Target, an ABM domain-containing protein from Bacteria: MIHEIVQITIKPGMEAQFEASVARARPLFLDSKGCHGLNLQRSIEQPSHYALVVAWESLEDHTVHFRQSEAFHQWRGLVSDCFAAPPAIHHVDTVL

Starting minibinder: SNEEVVRIVDEVVEELGLEDPDKMGEHIDFDFKKQVSKEEADRMTSAQIRAKIHEVAEEVVKKHQ

Predicted starting complex, target first:
Amino acid sequence: MIHEIVQITIKPGMEAQFEASVARARPLFLDSKGCHGLNLQRSIEQPSHYALVVAWESLEDHTVHFRQSEAFHQWRGLVSDCFAAPPAIHHVDTVL
Amino acid sequence: SNEEVVRIVDEVVEELGLEDPDKMGEHIDFDFKKQVSKEEADRMTSAQIRAKIHEVAEEVVKKHQ
Repeated sequence: MIHEIVQITIKPGMEAQFEASVARARPLFLDSKGCHGLNLQRSIEQPSHYALVVAWESLEDHTVHFRQSEAFHQWRGLVSDCFAAPPAIHHVDTVL
Repeated sequence: SNEEVVRIVDEVVEELGLEDPDKMGEHIDFDFKKQVSKEEADRMTSAQIRAKIHEVAEEVVKKHQ
């Protein structure tokens, strides 16, 4: 199992809207093949900065199956107006 | 719609065979929305959106070359 980590910067004043949009988008991830969970974390030091953490069974469940799905396009449709910068995406293994 | 724009971005990224398509797609989508307001995009045809996305893609590729 791997985790997708998305570093997200939100336009000041749109934080509540973004959080609500992610809440609406949770089924798009959780109902997708290989998704085991989604957490949205808000930076304490930089309140407009977020980490979105998604658990995937495999890398390809995110990078191929989800990325090519209708759910992905719906997800981006809900949130992309809120972005102050392009999201930065990477993947990690859990070693401990 | 935002969904249609993202679909066209993904199609253009694949058509151009760009390296790191997820990263390039995110940058192209962001830059398109920066250059074209939601109201402007709502008045554009799919062909006009695609043409603009091609322009934006070329700009993004230059920044990452």

All structures and all shifts in binding were predicted by computation, and none was confirmed by measurement.

## Design 1: E3R + G25A

Under E3R + G25A, predicted affinity hardly moved, and the starting binder remained the working design. In the binder's opening loop, Glu3 had lain near the like charge of target Glu70. Arg3 removed that pairing and added packing on target His73, while Ala25 in helix 2 only grazed target Arg67.

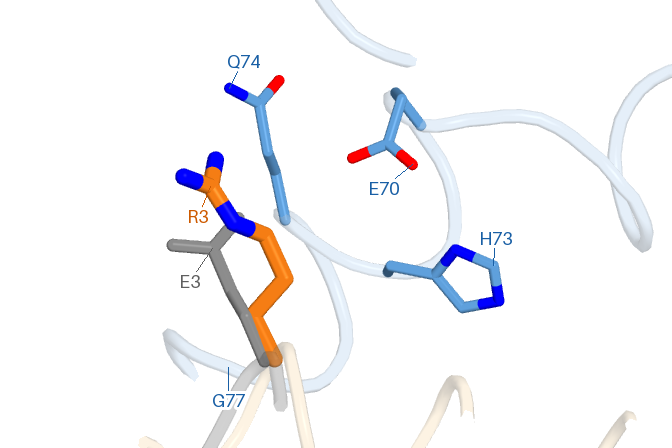
E3R near target Glu70, His73 and Gln74, with the old side chain gray, the new one orange and target residues blue. These views use one predicted model apiece and draw its polar contacts as dashes; the text counts only contacts that most of the models share.

## Design 2: E3H

According to the prediction, E3H made the binder no better or worse at holding the target, and it was not kept. His3 hydrogen-bonded to target Glu70 and rested against His73 and Gln74. As with arginine, relieving the apparent repulsion brought no benefit, suggesting that this loop position contributed little.

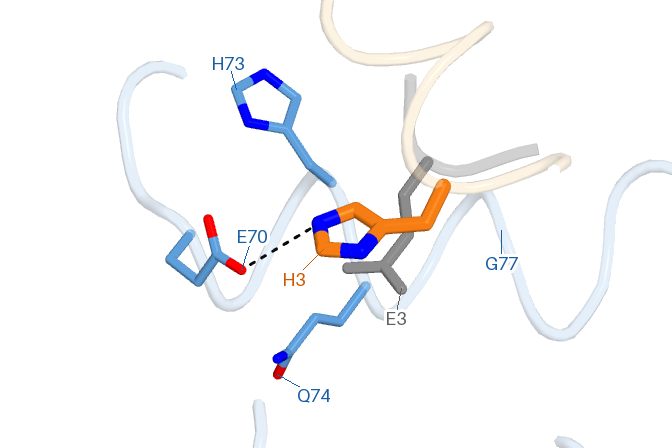
E3H beside target Glu70, His73 and Gln74.

## Design 3: R7Q

The computed call for R7Q was that binding stayed flat, so Arg7 remained. In helix 1, glutamine gave up the salt bridge to target Glu70 but still lay against target His73. That bridge therefore seemed dispensable.

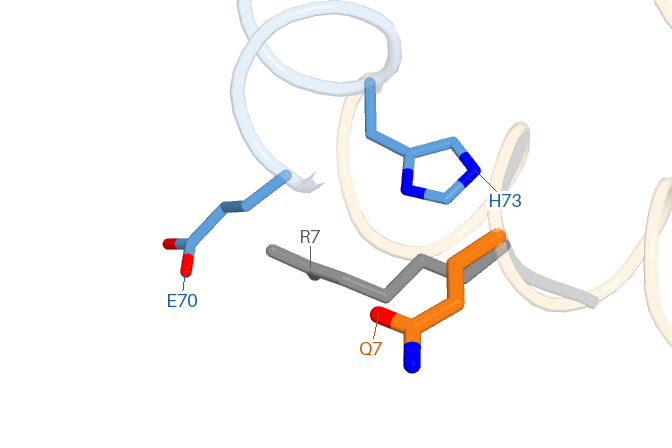
R7Q with target Glu70 and His73.

## Design 4: V6E + D22M

Model output for V6E + D22M showed improved binding, and this became the working design. Glu6 in helix 1 lay against target His73 and Arg76 as valine had, but brought a negative charge near the arginine. In helix 2, Met22 traded aspartate's salt bridge with target Arg67 for packing against Thr63 and Ile89, surfaces suited to a long nonpolar side chain. Either change, or both, could have supplied the gain.

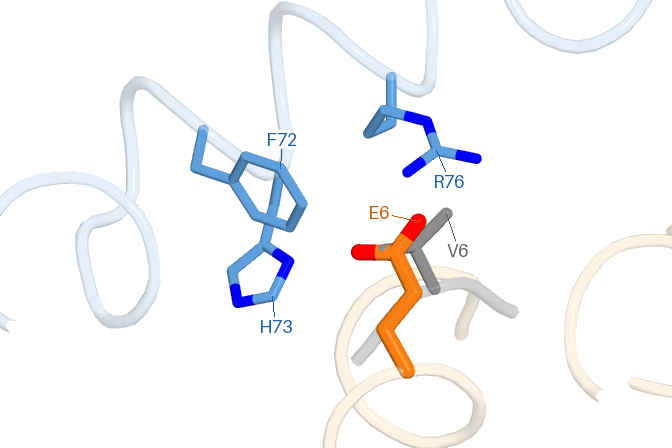
V6E among target Phe72, His73 and Arg76.

## Design 5: D10Y

Under D10Y, modelled affinity moved downward, and the change was dropped. Asp10 in helix 1 had formed a salt bridge with target Arg67. Tyrosine hydrogen-bonded to that arginine and touched target Phe72, as binder Glu6 now did, while binder Met22 lost target Ile89. The added packing apparently did not repay these losses.

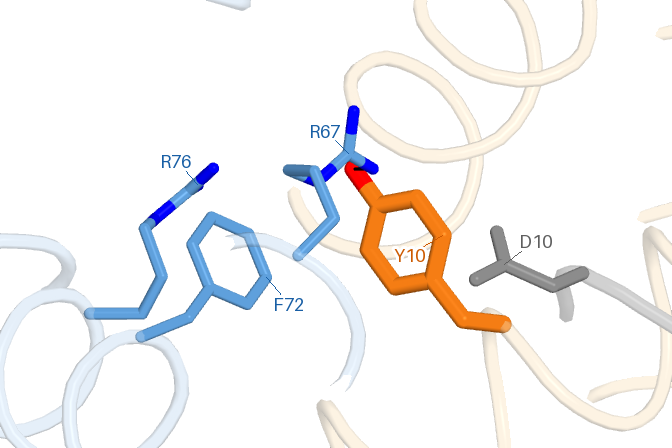
D10Y with target Arg67, Phe72 and Arg76.

## Design 6: E3Q + E26I + F30W

According to the prediction, E3Q + E26I + F30W made the binder worse at holding the target, and the set was discarded. No reliable pose emerged, so the new contacts were unknown. In helix 2, Glu26 had paired with target Arg76, and Phe30 had covered the target loop from Phe83 to Pro86. Losing the charge or enlarging the ring could have hurt, but the changes were not separated.

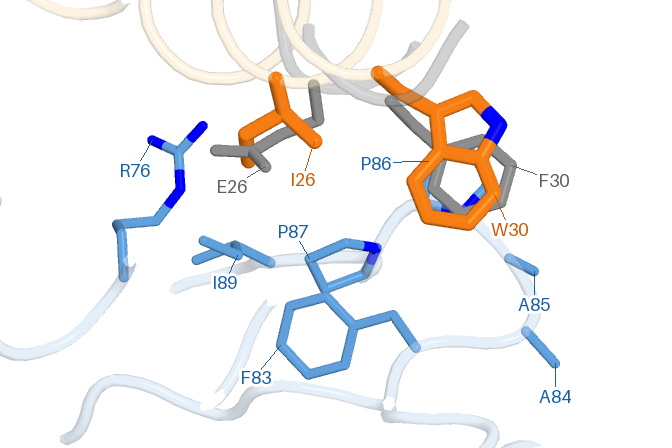
F30W and E26I with target Arg76, Phe83 through Pro87, and Ile89.

## Design 7: K33Q

The computed call for K33Q was that binding went up, and the change was carried forward. Lys33 in helix 2 had only brushed target Ser80, whereas the shorter, neutral glutamine formed a hydrogen bond with it. That better polar match plausibly explained the gain.

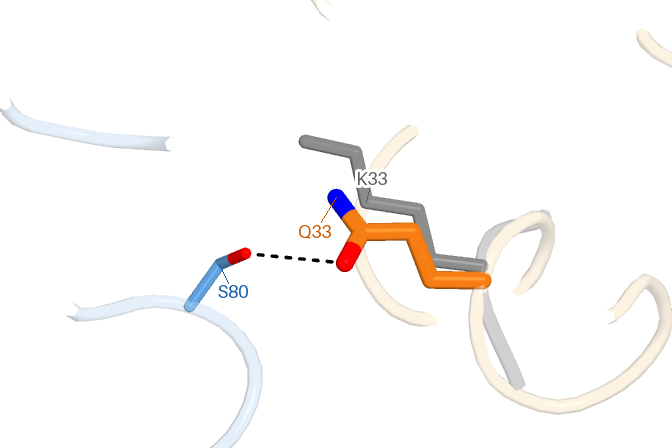
K33Q beside target Ser80.

## Design 8: F30Y

Model output for F30Y showed severely impaired binding, so Phe30 stayed. The variant could not be placed on the target with confidence. Phenylalanine had rested on target Phe83, Ala84, Ala85 and Pro86, and this nonpolar loop may have offered neither room nor a partner for tyrosine's hydroxyl.

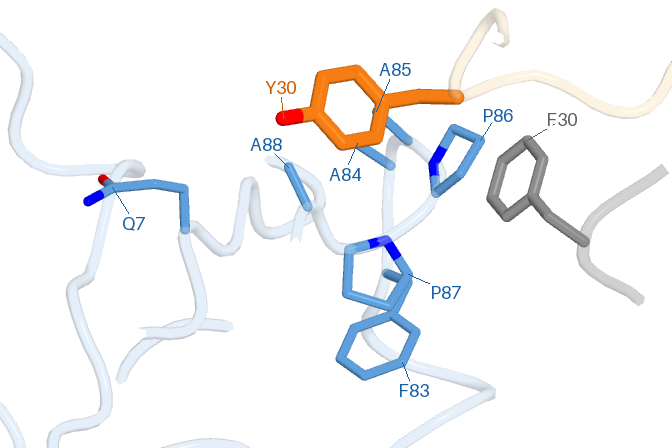
F30Y laid onto the earlier design's pose, with target Gln7 and Phe83 through Ala88.

## Design 9: E6D + H27F

Under E6D + H27F, predicted affinity fell, and neither change was kept. The shorter Asp6 preserved a hydrogen bond to target His73 and contact with Arg76, but no longer packed against the histidine. Phe27 in helix 2 met target Pro86 just as His27 had. Lost reach at position 6 was a possible cause, though it was not isolated.

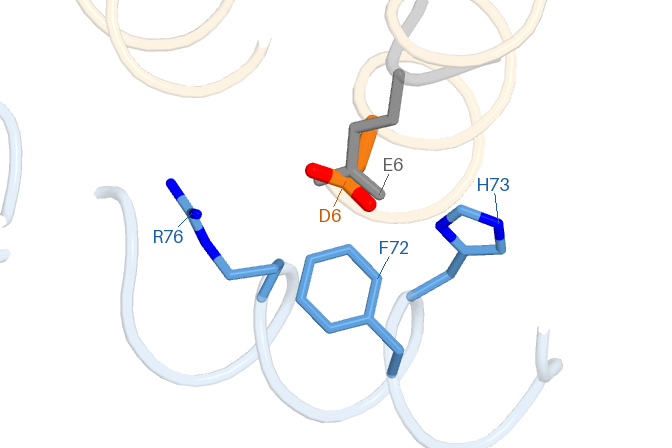
E6D with target Phe72, His73 and Arg76.

## Design 10: D29L

According to the prediction, D29L weakened the binder's hold on the target, and the working design stood. Asp29 in helix 2 had made a salt bridge with target Arg76, while leucine only skimmed Arg76 and Ser80. A charge pair appeared to have been traded for very little packing.

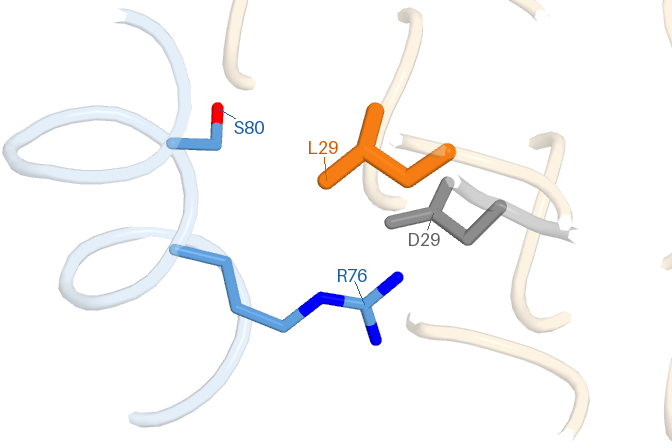
D29L near target Arg76 and Ser80.

## Design 11: G25A

The computed call for G25A was that binding rose, and Ala25 joined the working design. Glycine had made no lasting target contact, and alanine scarcely reached target Arg67, so contacts explained little. Alanine may have steadied helix 2, although it had brought no gain alongside E3R in the starting binder, implying that any such benefit depended on context.

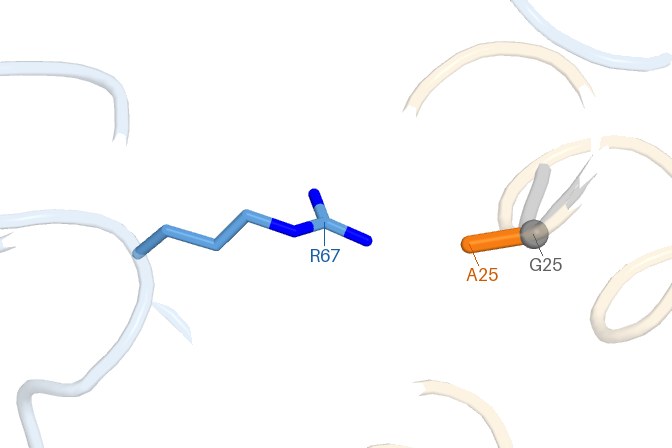
G25A near target Arg67.

## Design 12: D29L

Model output for D29L, now with Ala25 present, showed essentially unaltered binding, and it was not adopted. Asp29 no longer had a stable target contact, which probably made it cheaper to replace. Leu29 settled against target Arg76 and binder Glu6 gained a salt bridge to that arginine, while binder Lys38 lost its bridge to target Asp81.

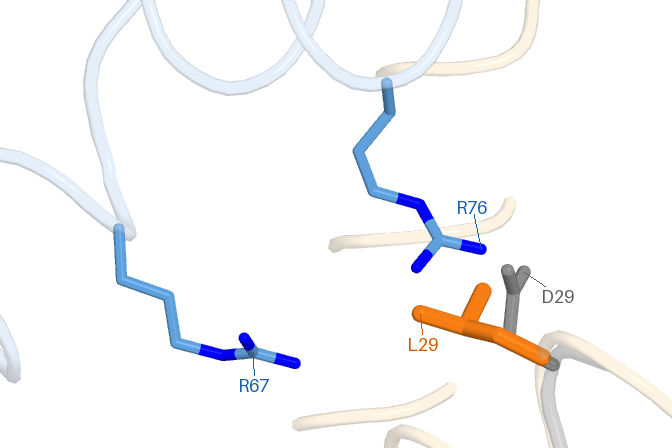
D29L with target Arg67 and Arg76.

## Design 13: E3I + D29L + I53V

Under E3I + D29L + I53V, predicted affinity moved upward, and all three changes were carried forward. Leu29 again lay against target Arg76, Ile3 touched target His73 less than glutamate had, and position 53 in helix 4 stayed off the interface. Binder Glu4 now met target His73, close to the like charge of Glu70, and binder Glu6 gained packing on target Phe72. Since D29L alone had been neutral, the gain seemed to need at least one of its companions.

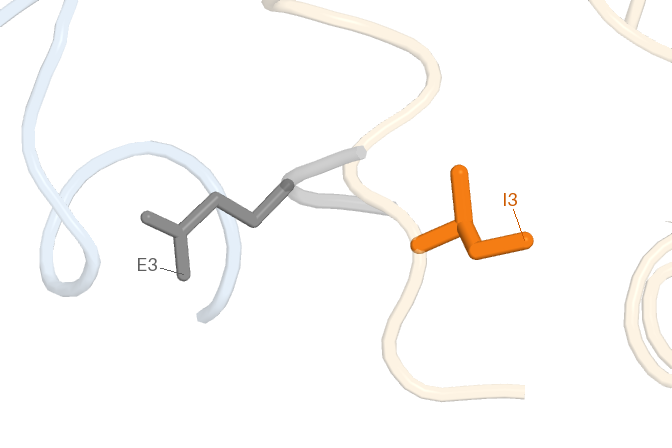
E3I with the old binder laid onto the new pose and no target residue close enough to draw.

## Design 14: R7I

According to the prediction, R7I left the binder worse at holding the target, so it was set aside. By now Arg7 was donating a hydrogen bond to the backbone of target Gln68, which isoleucine's side chain could not do. Binder Glu4 and Asp10 also lost packing. Given the earlier tolerance of glutamine, the position may have needed polarity more than charge, though the backgrounds differed.

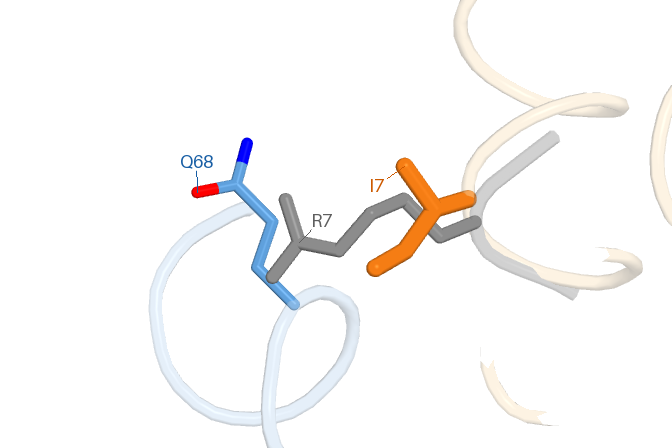
R7I near target Gln68.

## Design 15: H54L

The computed call for H54L was that binding held level, and His54 was retained. Neither side chain made steady contact with the target from this site in helix 4, consistent with the lack of effect.

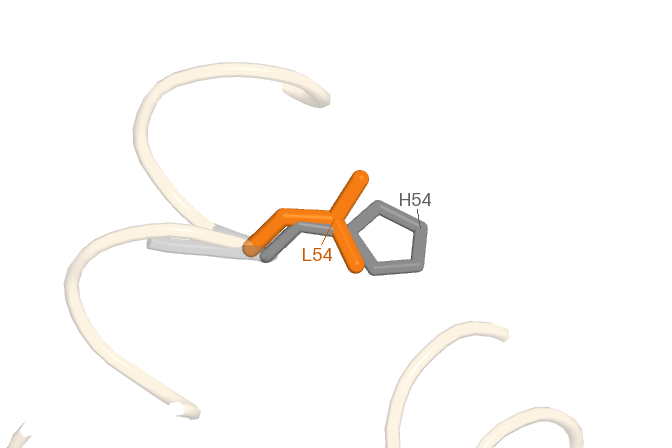
H54L, with no target residue close enough to draw.

## Design 16: E26L

Model output for E26L showed greatly impaired binding, and the change was rejected. Glu26 had formed salt bridges with target Arg67 and Arg76 while resting on Ile89. Leucine kept only the Ile89 contact, and binder Glu4 and Arg7 lost their target contacts too. The negative charge between the arginines thus appeared to be what mattered.

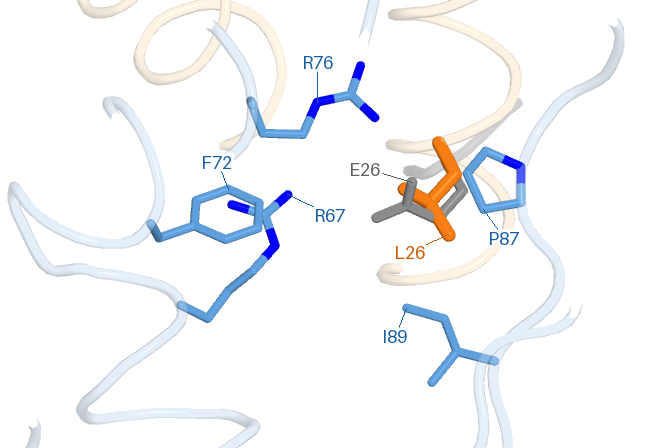
E26L among target Arg67, Phe72, Arg76, Pro87 and Ile89.

## Design 17: A25P

Under A25P, modelled affinity dropped sharply, so Ala25 stayed. Proline made only glancing contact with target Arg67 and Arg76, while binder Glu4 lost target His73 and binder Glu6 lost target Phe72. Lacking a backbone amide hydrogen, proline probably distorted helix 2 right beside binder Glu26.

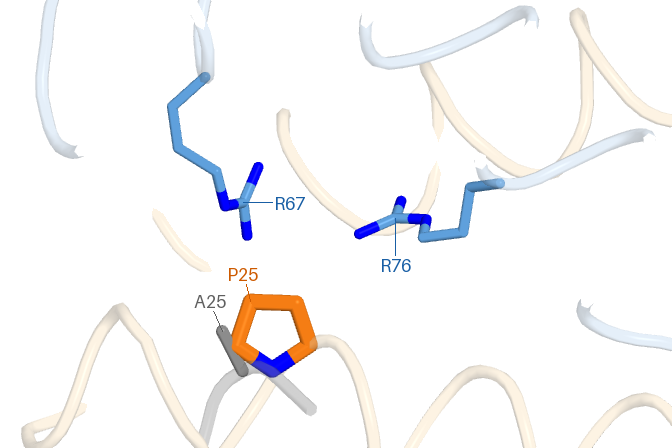
A25P near target Arg67 and Arg76.

## Design 18: E6V

According to the prediction, E6V made the binder far worse at holding the target, and Glu6 was kept. The restored valine still touched target His73 and Arg76, but lost the hydrogen bond to His73 and the packing on Phe72. Binder Glu4 and Arg7 also lost contacts. This reversal isolated position 6 and suggested that glutamate's reach and polar tip were both useful.

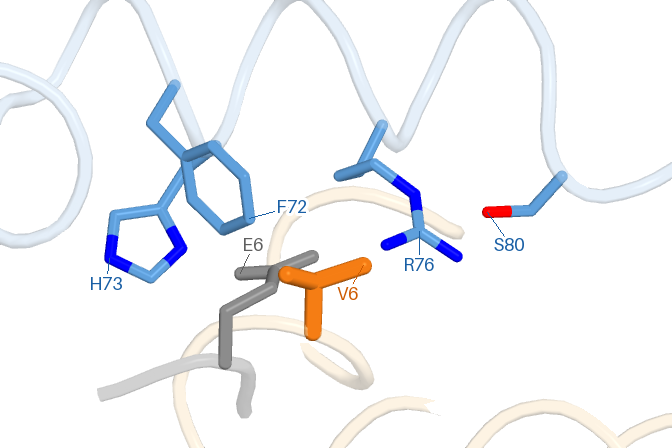
E6V with target Phe72, His73, Arg76 and Ser80.

## Design 19: M22T

The computed call for M22T was that binding went down, and Met22 remained. Methionine had stretched across target His62, Thr63, Arg67 and Ile89, while threonine reached only Arg67 and Ile89. The short, branched side chain probably covered too little of this surface.

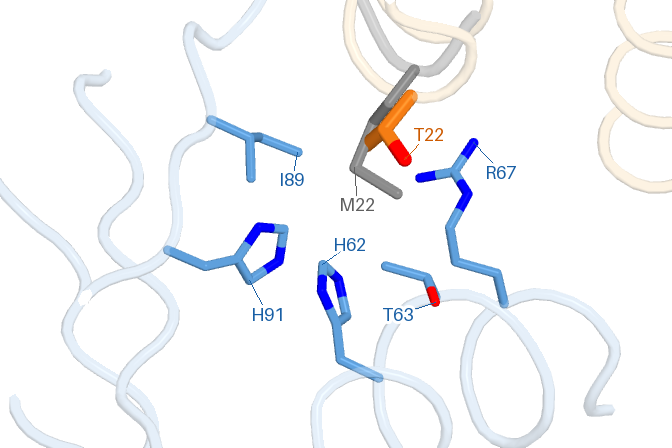
M22T among target His62, Thr63, Arg67, Ile89 and His91.

## What the predictions favored

The best binder was design 13, predicted to bind far better than the start. It carried E3I + V6E + D22M + G25A + D29L + K33Q + I53V, and its interface was modelled with confidence.

Final sequence: SNIEVERIVDEVVEELGLEDPMKMAEHILFDFQKQVSKEEADRMTSAQIRAKVHEVAEEVVKKHQ

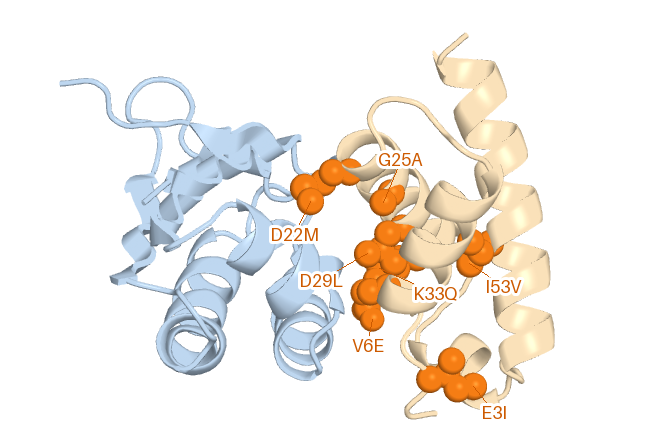
The whole final complex, with the target pale blue, the binder pale orange and side chains that differ from the start as orange spheres.

The predictions favored acidic side chains facing the target's arginines and nearby histidine. Binder Glu26 bridged target Arg67 and Arg76, binder Asp10 paired with target Arg67, and binder Glu6 reached target Phe72, His73 and Arg76. Alongside these, they favored nonpolar packing, with Phe30 on the target loop from Phe83 to Pro86 and a long Met22 spanning target His62, Thr63 and Ile89.

In supporting roles on the binder, they favored helix-forming alanine at 25, a polar side chain at 7 and glutamine at 33, although its hydrogen bond to target Ser80 was not among the final contacts. Leucine at 29 was acceptable only where aspartate had already lost its salt bridge. Position 3 tolerated varied side chains, and position 54 tolerated leucine.

The changes most clearly to avoid, by predicted binding, were leucine at 26, valine at 6, tyrosine at 30 and proline at 25. Tyrosine at 10, isoleucine at 7 and threonine at 22 carried smaller predicted losses.